Q: A glutamate in a loop of the target, a DUF5069 domain-containing protein from Nitrospinaceae, is surrounded by side chains from three nanobody loops and the framework. Here are the two proteins.

Target: MQVLDLTKEYPRSPKDSMCGLVHIPRMIDKARAFREHKLGEYIFPCPLDKLVLNFMRVDEIEFADKAYALSETAFAEWLEDTLKIKSAAEKEFINRQILGRKPDNEDRLKYFVDIRNRIDPSRTDIITWVGLLDLEEGH

Starting nanobody: QVQLQESGGGLVQAGGSLRLSCAASGNLSSILRVGWYRQAPGKEREFVAAIDIFLGTNYADSVKGRFTISRDNAKNTVYLQMNSLKPEDTAVYYCASVSRGYWGQGTQVTVSS

This is the structural model for those sequences.
Amino acid sequence: MQVLDLTKEYPRSPKDSMCGLVHIPRMIDKARAFREHKLGEYIFPCPLDKLVLNFMRVDEIEFADKAYALSETAFAEWLEDTLKIKSAAEKEFINRQILGRKPDNEDRLKYFVDIRNRIDPSRTDIITWVGLLDLEEGH
Amino acid sequence: QVQLQESGGGLVQAGGSLRLSCAASGNLSSILRVGWYRQAPGKEREFVAAIDIFLGTNYADSVKGRFTISRDNAKNTVYLQMNSLKPEDTAVYYCASVSRGYWGQGTQVTVSS
Repeated sequence: MQVLDLTKEYPRSPKDSMCGLVHIPRMIDKARAFREHKLGEYIFPCPLDKLVLNFMRVDEIEFADKAYALSETAFAEWLEDTLKIKSAAEKEFINRQILGRKPDNEDRLKYFVDIRNRIDPSRTDIITWVGLLDLEEGH
Repeated sequence: QVQLQESGGGLVQAGGSLRLSCAASGNLSSILRVGWYRQAPGKEREFVAAIDIFLGTNYADSVKGRFTISRDNAKNTVYLQMNSLKPEDTAVYYCASVSRGYWGQGTQVTVSS
């Protein structure tokens, strides 16, 4: 299995999904890189990763062990089984929480707007953290 | 375009301390993540520490508990406080934002025994 070197390349978009749950492909990239000391400046688990881990009832150690040990196909099989008890509505709810997460106070909004404007001030349509990550990473 | 410039390197005795600075020529708050890397002679460059805009941090095992990364967005600067230095910490230290492709030119740290 190839481990992406996040000191050189971007992880997958936070909007990518696996087994009906967003963010998972990105978390796999970061978790694998964490295990091989290739995480660089990325943080695992970050706040968005924690939302997913909490939903799955899986801690970051177990997630990283599975991501590192398994191929993408085998990981998807494990993930399907892990999410077996979750309804489609529950997955959609958490997906909306992740995809819709915004700055939640004036200081965070100021930082958000500063970052966006430094990259592309015309993109006033970007109002969520996942949108900002995609903008920064060119997704 | 943002440029990153390291300073604060030097010669220090084992057990001593040193603080590195990384100044951004643009607005540091426009950079979500900044990291420190180091490269010793004859070795590959390795990750040291990272900090994001929300002050989340990540450290290499070899420096955890001895080094502290911080950022002051108002001063447009990231810091690496290095305590309890060992000869094994001798390297050129770089600050970077890999996702943005920004790298500093490096500052030498030499720890003598």

How do they meet?

A: That glutamate is target E41, contacted by binder R33, Y37, A50 and V98. Binder CDR1 and CDR2 also reach helical target residues such as Y111, I115 and R118. Numbering runs sequentially along each chain, without an antibody scheme. All structures and binding effects here are computed, and no binder has been made or tested.

Q: The starting design is the first reference. Binder I53, in CDR2, rests against target Y111 and I115. What does I53→V do to the strength of the complex?

A: Nothing notable is predicted, so the reference stays. Valine keeps Y111 and trades I115 for target W129, which may compensate for its smaller size.

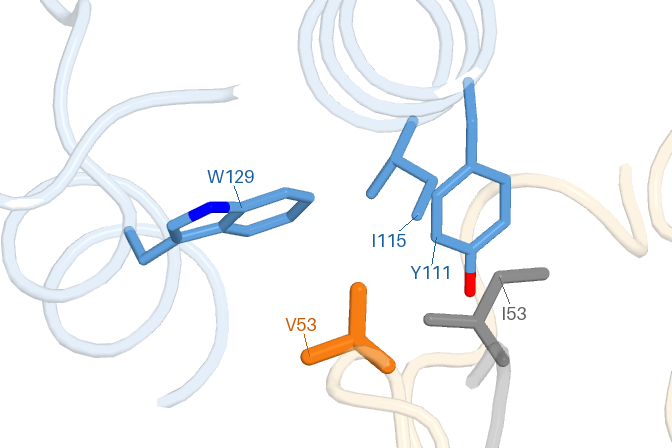
I53→V beside target Y111, I115 and W129, with the old side chain gray, the new one orange and target residues blue. Only one of the repeated predictions is pictured each time, with dashes for its possible hydrogen bonds; the discussion ignores those that don't recur across predictions.

Q: Binder V98, in CDR3, lies against target T7 and E41, with a backbone hydrogen bond to E41. Does the nanobody bind better with V98→T?

A: Yes, far better in the prediction, and this becomes the reference. Threonine keeps those contacts and adds a hydrogen bond to E41. It probably gains by preserving valine's branched shape while offering the carboxylate a hydroxyl.

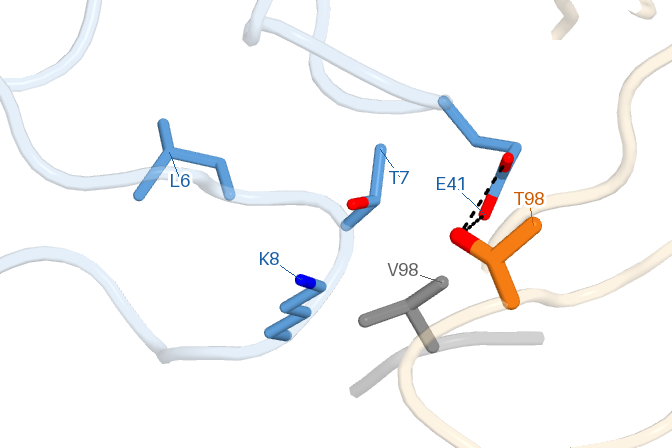
V98→T with target L6, T7, K8 and E41.

Q: Binder I53 now contacts target Y111, while CDR3's S99 grazes target L6, T7, Y10 and E41. Where does I53→V/S99→D land relative to the reference?

A: Below it in predicted binding. V53 keeps Y111 and adds a backbone hydrogen bond to it. D99 bonds backbone to backbone with T7 but puts negative charge near E41. Since I53→V alone was neutral earlier, repulsion is the likelier cause.

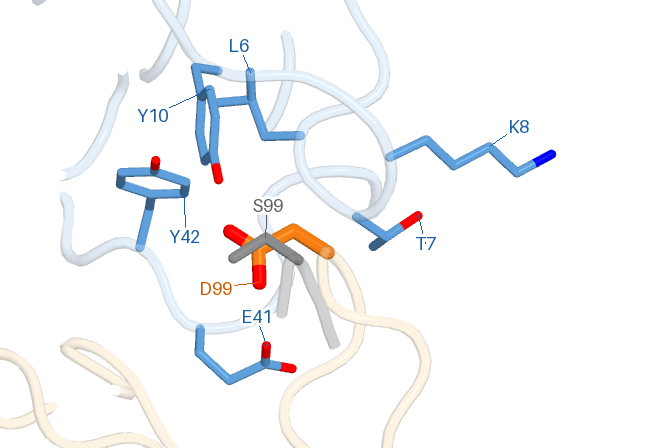
S99→D with target T7, Y10 and E41.

Q: Binder S30, in CDR1, touches and hydrogen-bonds to target R118. Would S30→I make the binder better?

A: Probably not; it looks unchanged, and serine stays. Isoleucine leaves R118 for target Y111, D114 and I115, so new packing may offset the lost bond.

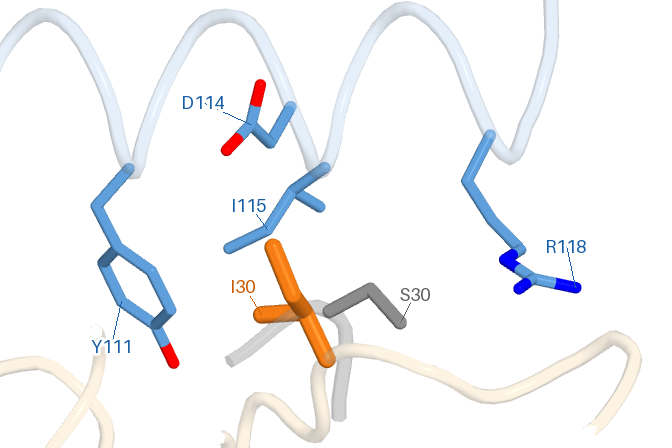
S30→I with target Y111, D114, I115 and R118.

Q: In CDR2, binder F54 sits against target W129, and N58 brushes target F34, L39 and I43. Is F54→W/N58→M better, worse or the same for binding?

A: Far worse, by prediction. No reliable arrangement of the complex emerges. Tryptophan could be too bulky, but the two mutations cannot be separated.

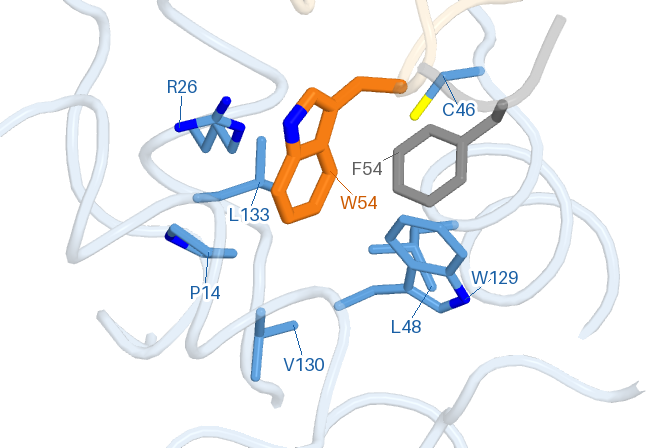
F54→W, laid onto the reference pose, with target W129, V130 and L133.

Q: Binder R33, in CDR1, contacts target E41 and Y42, hydrogen-bonds to Y42 and forms a salt bridge with E136. CDR2's G56 skims target I43. What does R33→K/G56→D do to the complex?

A: It is predicted to weaken it greatly. Lysine keeps the packing and salt bridge but loses the Y42 bond, while D56 meets target P47. Losing arginine's hydrogen-bonding reach or glycine's flexibility could each be responsible.

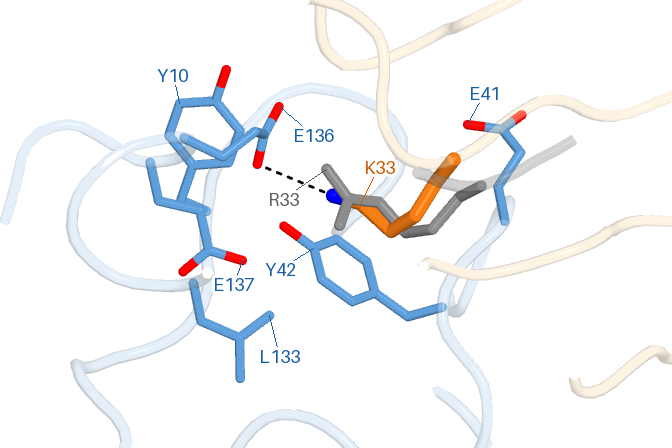
R33→K with target E41, Y42, E136 and E137.

Q: Binder N58 and S99 still have only their glancing contacts with the target loops. Does the nanobody bind better with N58→S/S99→L?

A: Yes, predicted binding improves, and both mutations enter the reference. S58 only brushes target Y42 and I43, whereas L99 nestles against target L6, T7, K8, E9, Y10 and Y42. Leucine plausibly fills space that serine left open, though this round does not isolate it.

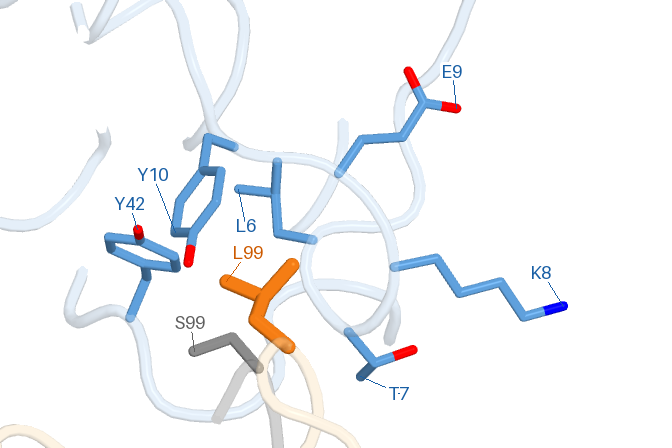
S99→L with target L6, T7, K8, E9, Y10 and Y42.

Q: Binder L28, in CDR1, leans on target R118. Where does L28→I land?

A: On par in the prediction, so leucine remains. Isoleucine hardly reaches R118, suggesting that this contact contributes little.

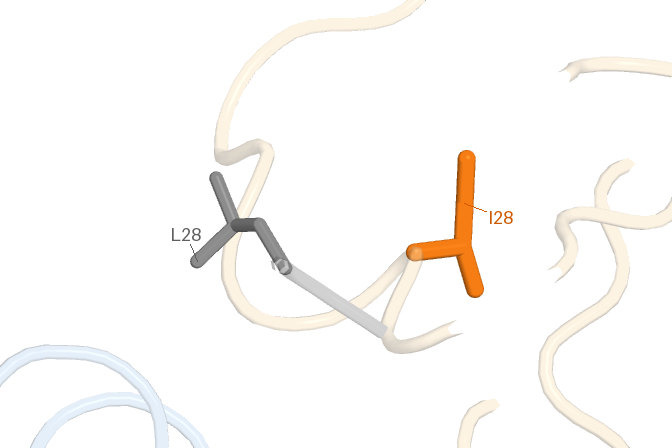
L28→I, with the old binder laid onto the new pose and no target residue close enough to draw.

Q: Binder G35, in CDR1, lies just within reach of target E41. Would G35→Y make the binder better?

A: Probably not; it looks far worse, with no dependable model of the complex. A tyrosine ring likely crowds the space that receives E41.

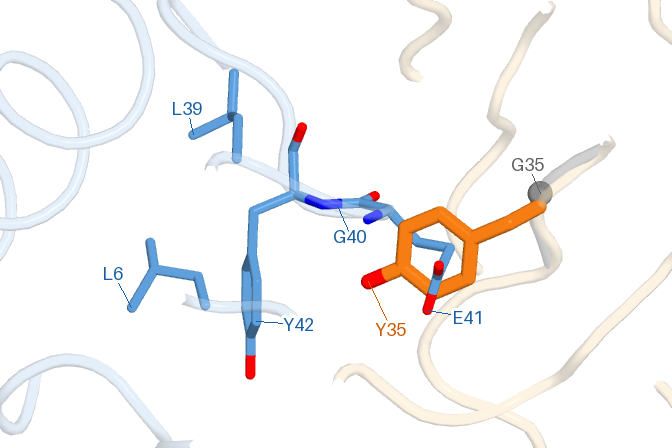
G35→Y, laid onto the reference pose, with target L39, G40, E41 and Y42.

Q: Binder D52, in CDR2, lies against target I43. Is D52→L better, worse or the same?

A: Worse, as modelled. Leucine still contacts I43, but neighboring binder contacts shift: I53 loses its backbone bond to target Y111, and F54 moves from target W129 to R108. Aspartate may help shape CDR2, which would outweigh giving I43 a hydrophobic partner.

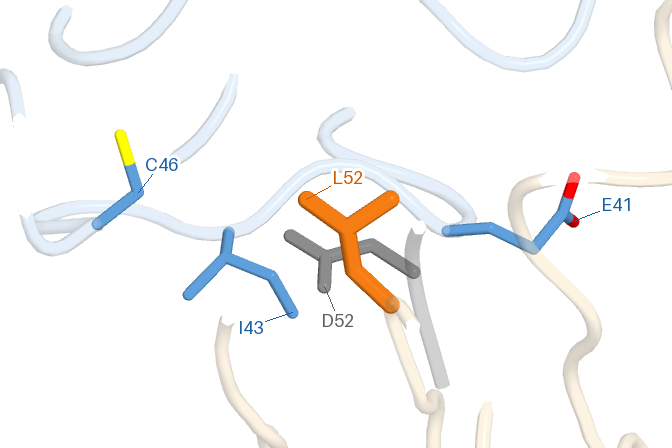
D52→L with target E41, I43 and C46.

Q: Binder L99 lies along target L6 through Y10 and against Y42. What does L99→Y do to the strength of the complex?

A: It weakens it, according to the prediction. Tyrosine keeps Y10, makes a backbone bond with T7, and touches and hydrogen-bonds to target E136, but gives up the other packing. Leucine's shape seems to suit this surface better than a long, flat ring.

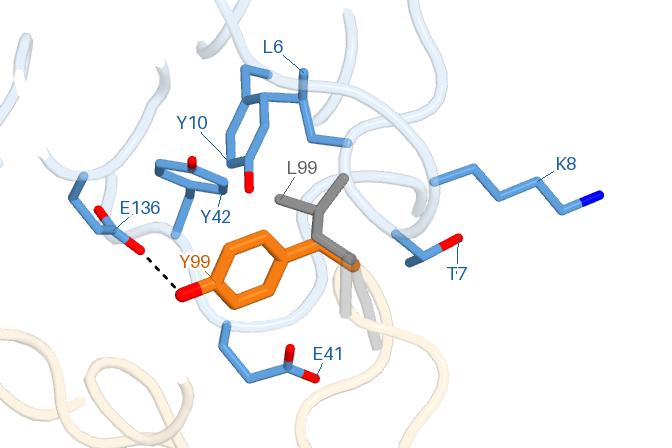
L99→Y with target T7, Y10, Y42 and E136.

Q: Binder S29, in CDR1, grazes target R118, and L99 holds the same loop contacts. Does the nanobody bind better with S29→Q/L99→S?

A: No, it is predicted to bind worse. Q29 still only grazes R118, while S99 replaces leucine's packing with a backbone bond to target T7. This supports the value of leucine, although a cost from Q29 cannot be excluded.

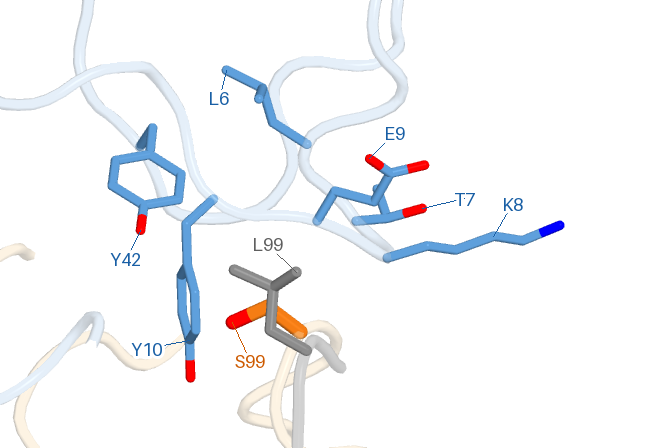
L99→S with target L6, T7, K8, E9, Y10 and Y42.

Q: Binder R100, in CDR3, hydrogen-bonds to target Y10 and the backbone of E136. Where does R100→N land?

A: Above the reference in predicted binding, and it takes over. Asparagine exchanges those bonds for one to target R118. In CDR1, binder N27 and S29 gain bonds to target D114, and S29 meets Y111, while a few other contacts disappear. The shorter, neutral side chain may let the nanobody settle more favorably against this helix.

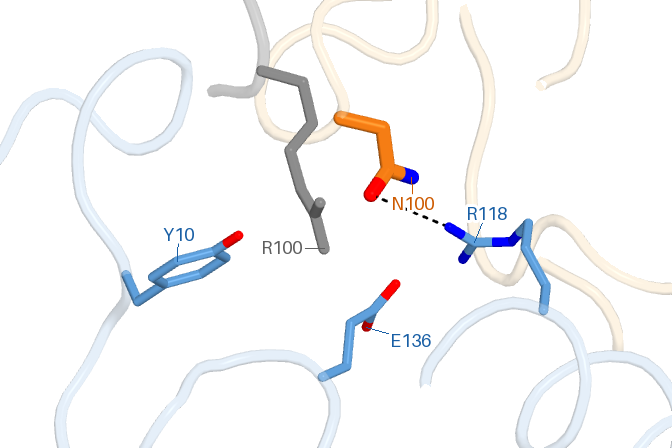
R100→N with target Y10, R118 and E136.

Q: Binder S30 now touches target D114 and R118, with a backbone hydrogen bond to R118. Would S30→G make the binder better?

A: Probably not; it looks about the same, and serine is kept. Glycine preserves the backbone bond, and binder S29 picks up packing on D114. As with isoleucine earlier, the side chain here seems to matter little.

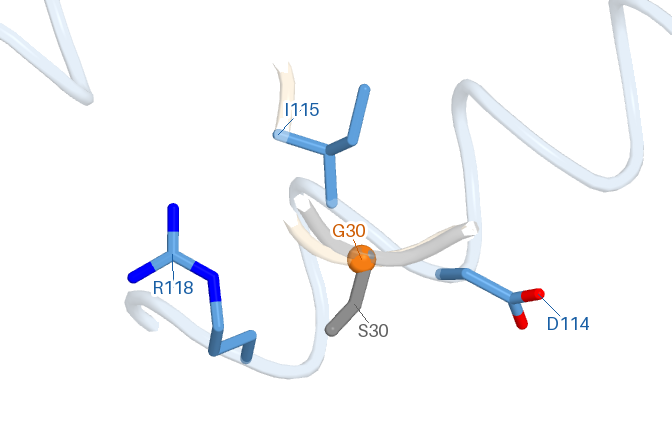
S30→G with target D114, I115 and R118.

Q: Binder R33 contacts target E41 and Y42 and pairs with E136, though it lies near positively charged target R26. Binder T98 touches and hydrogen-bonds to target T7 and E41. Is R33→G/T98→E better, worse or the same?

A: Far worse in the prediction, with no trustworthy pose. Glycine cannot form the salt bridge, and glutamate would bring negative charge to E41. Either could be enough.

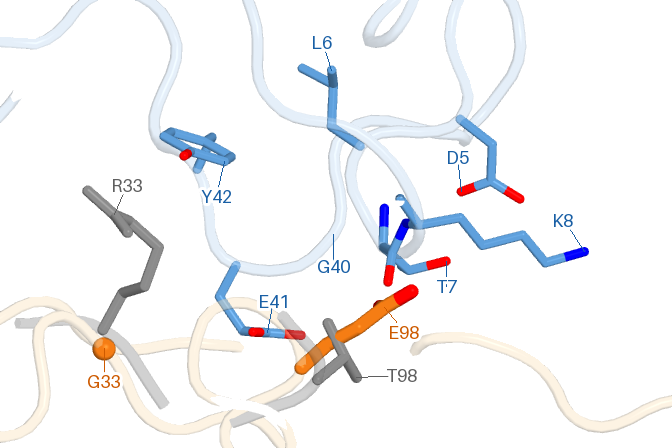
R33→G/T98→E, laid onto the reference pose, with target T7, G40, E41 and Y42.

Q: Which design is best overall?

A: The one carrying N58→S/V98→T/S99→L/R100→N. It is predicted to bind far better than the start, with a confidently modelled interface.

Final nanobody: QVQLQESGGGLVQAGGSLRLSCAASGNLSSILRVGWYRQAPGKEREFVAAIDIFLGTSYADSVKGRFTISRDNAKNTVYLQMNSLKPEDTAVYYCASTLNGYWGQGTQVTVSS

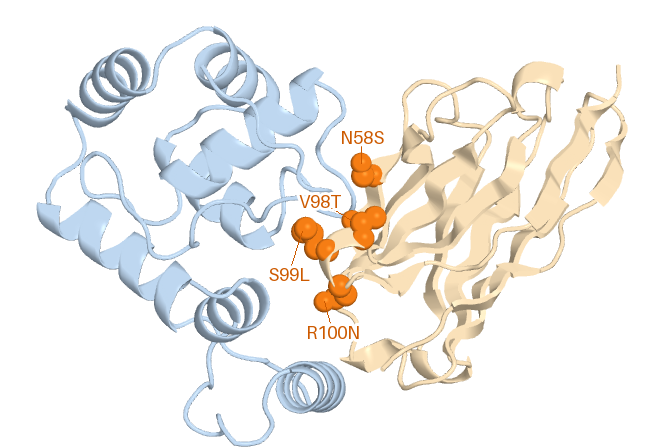
The final complex, with the target pale blue, the binder pale orange and the side chains that differ from the start as orange spheres.

Q: What does this target want from a binder?

A: The predictions favor neutral hydrogen-bond donors around target E41, supplied by binder T98 and Y37, with room left by G35. They favor leucine at binder 99 against the target's N-terminal loop and Y42, and asparagine over arginine at binder 100, facing target R118.

The best design also keeps binder R33 paired with target E136, D52 beside I43 and F54 against W129, though R33 and F54 were only changed alongside other mutations. Binder positions 28, 30 and 53 tolerate the substitutions tried.

The predictions argue against bulk at binder 35, leucine at 52 and tyrosine at 99. Less certainly, since the evidence comes from paired mutations, they also discourage acidic side chains at 98 or 99, next to target E41.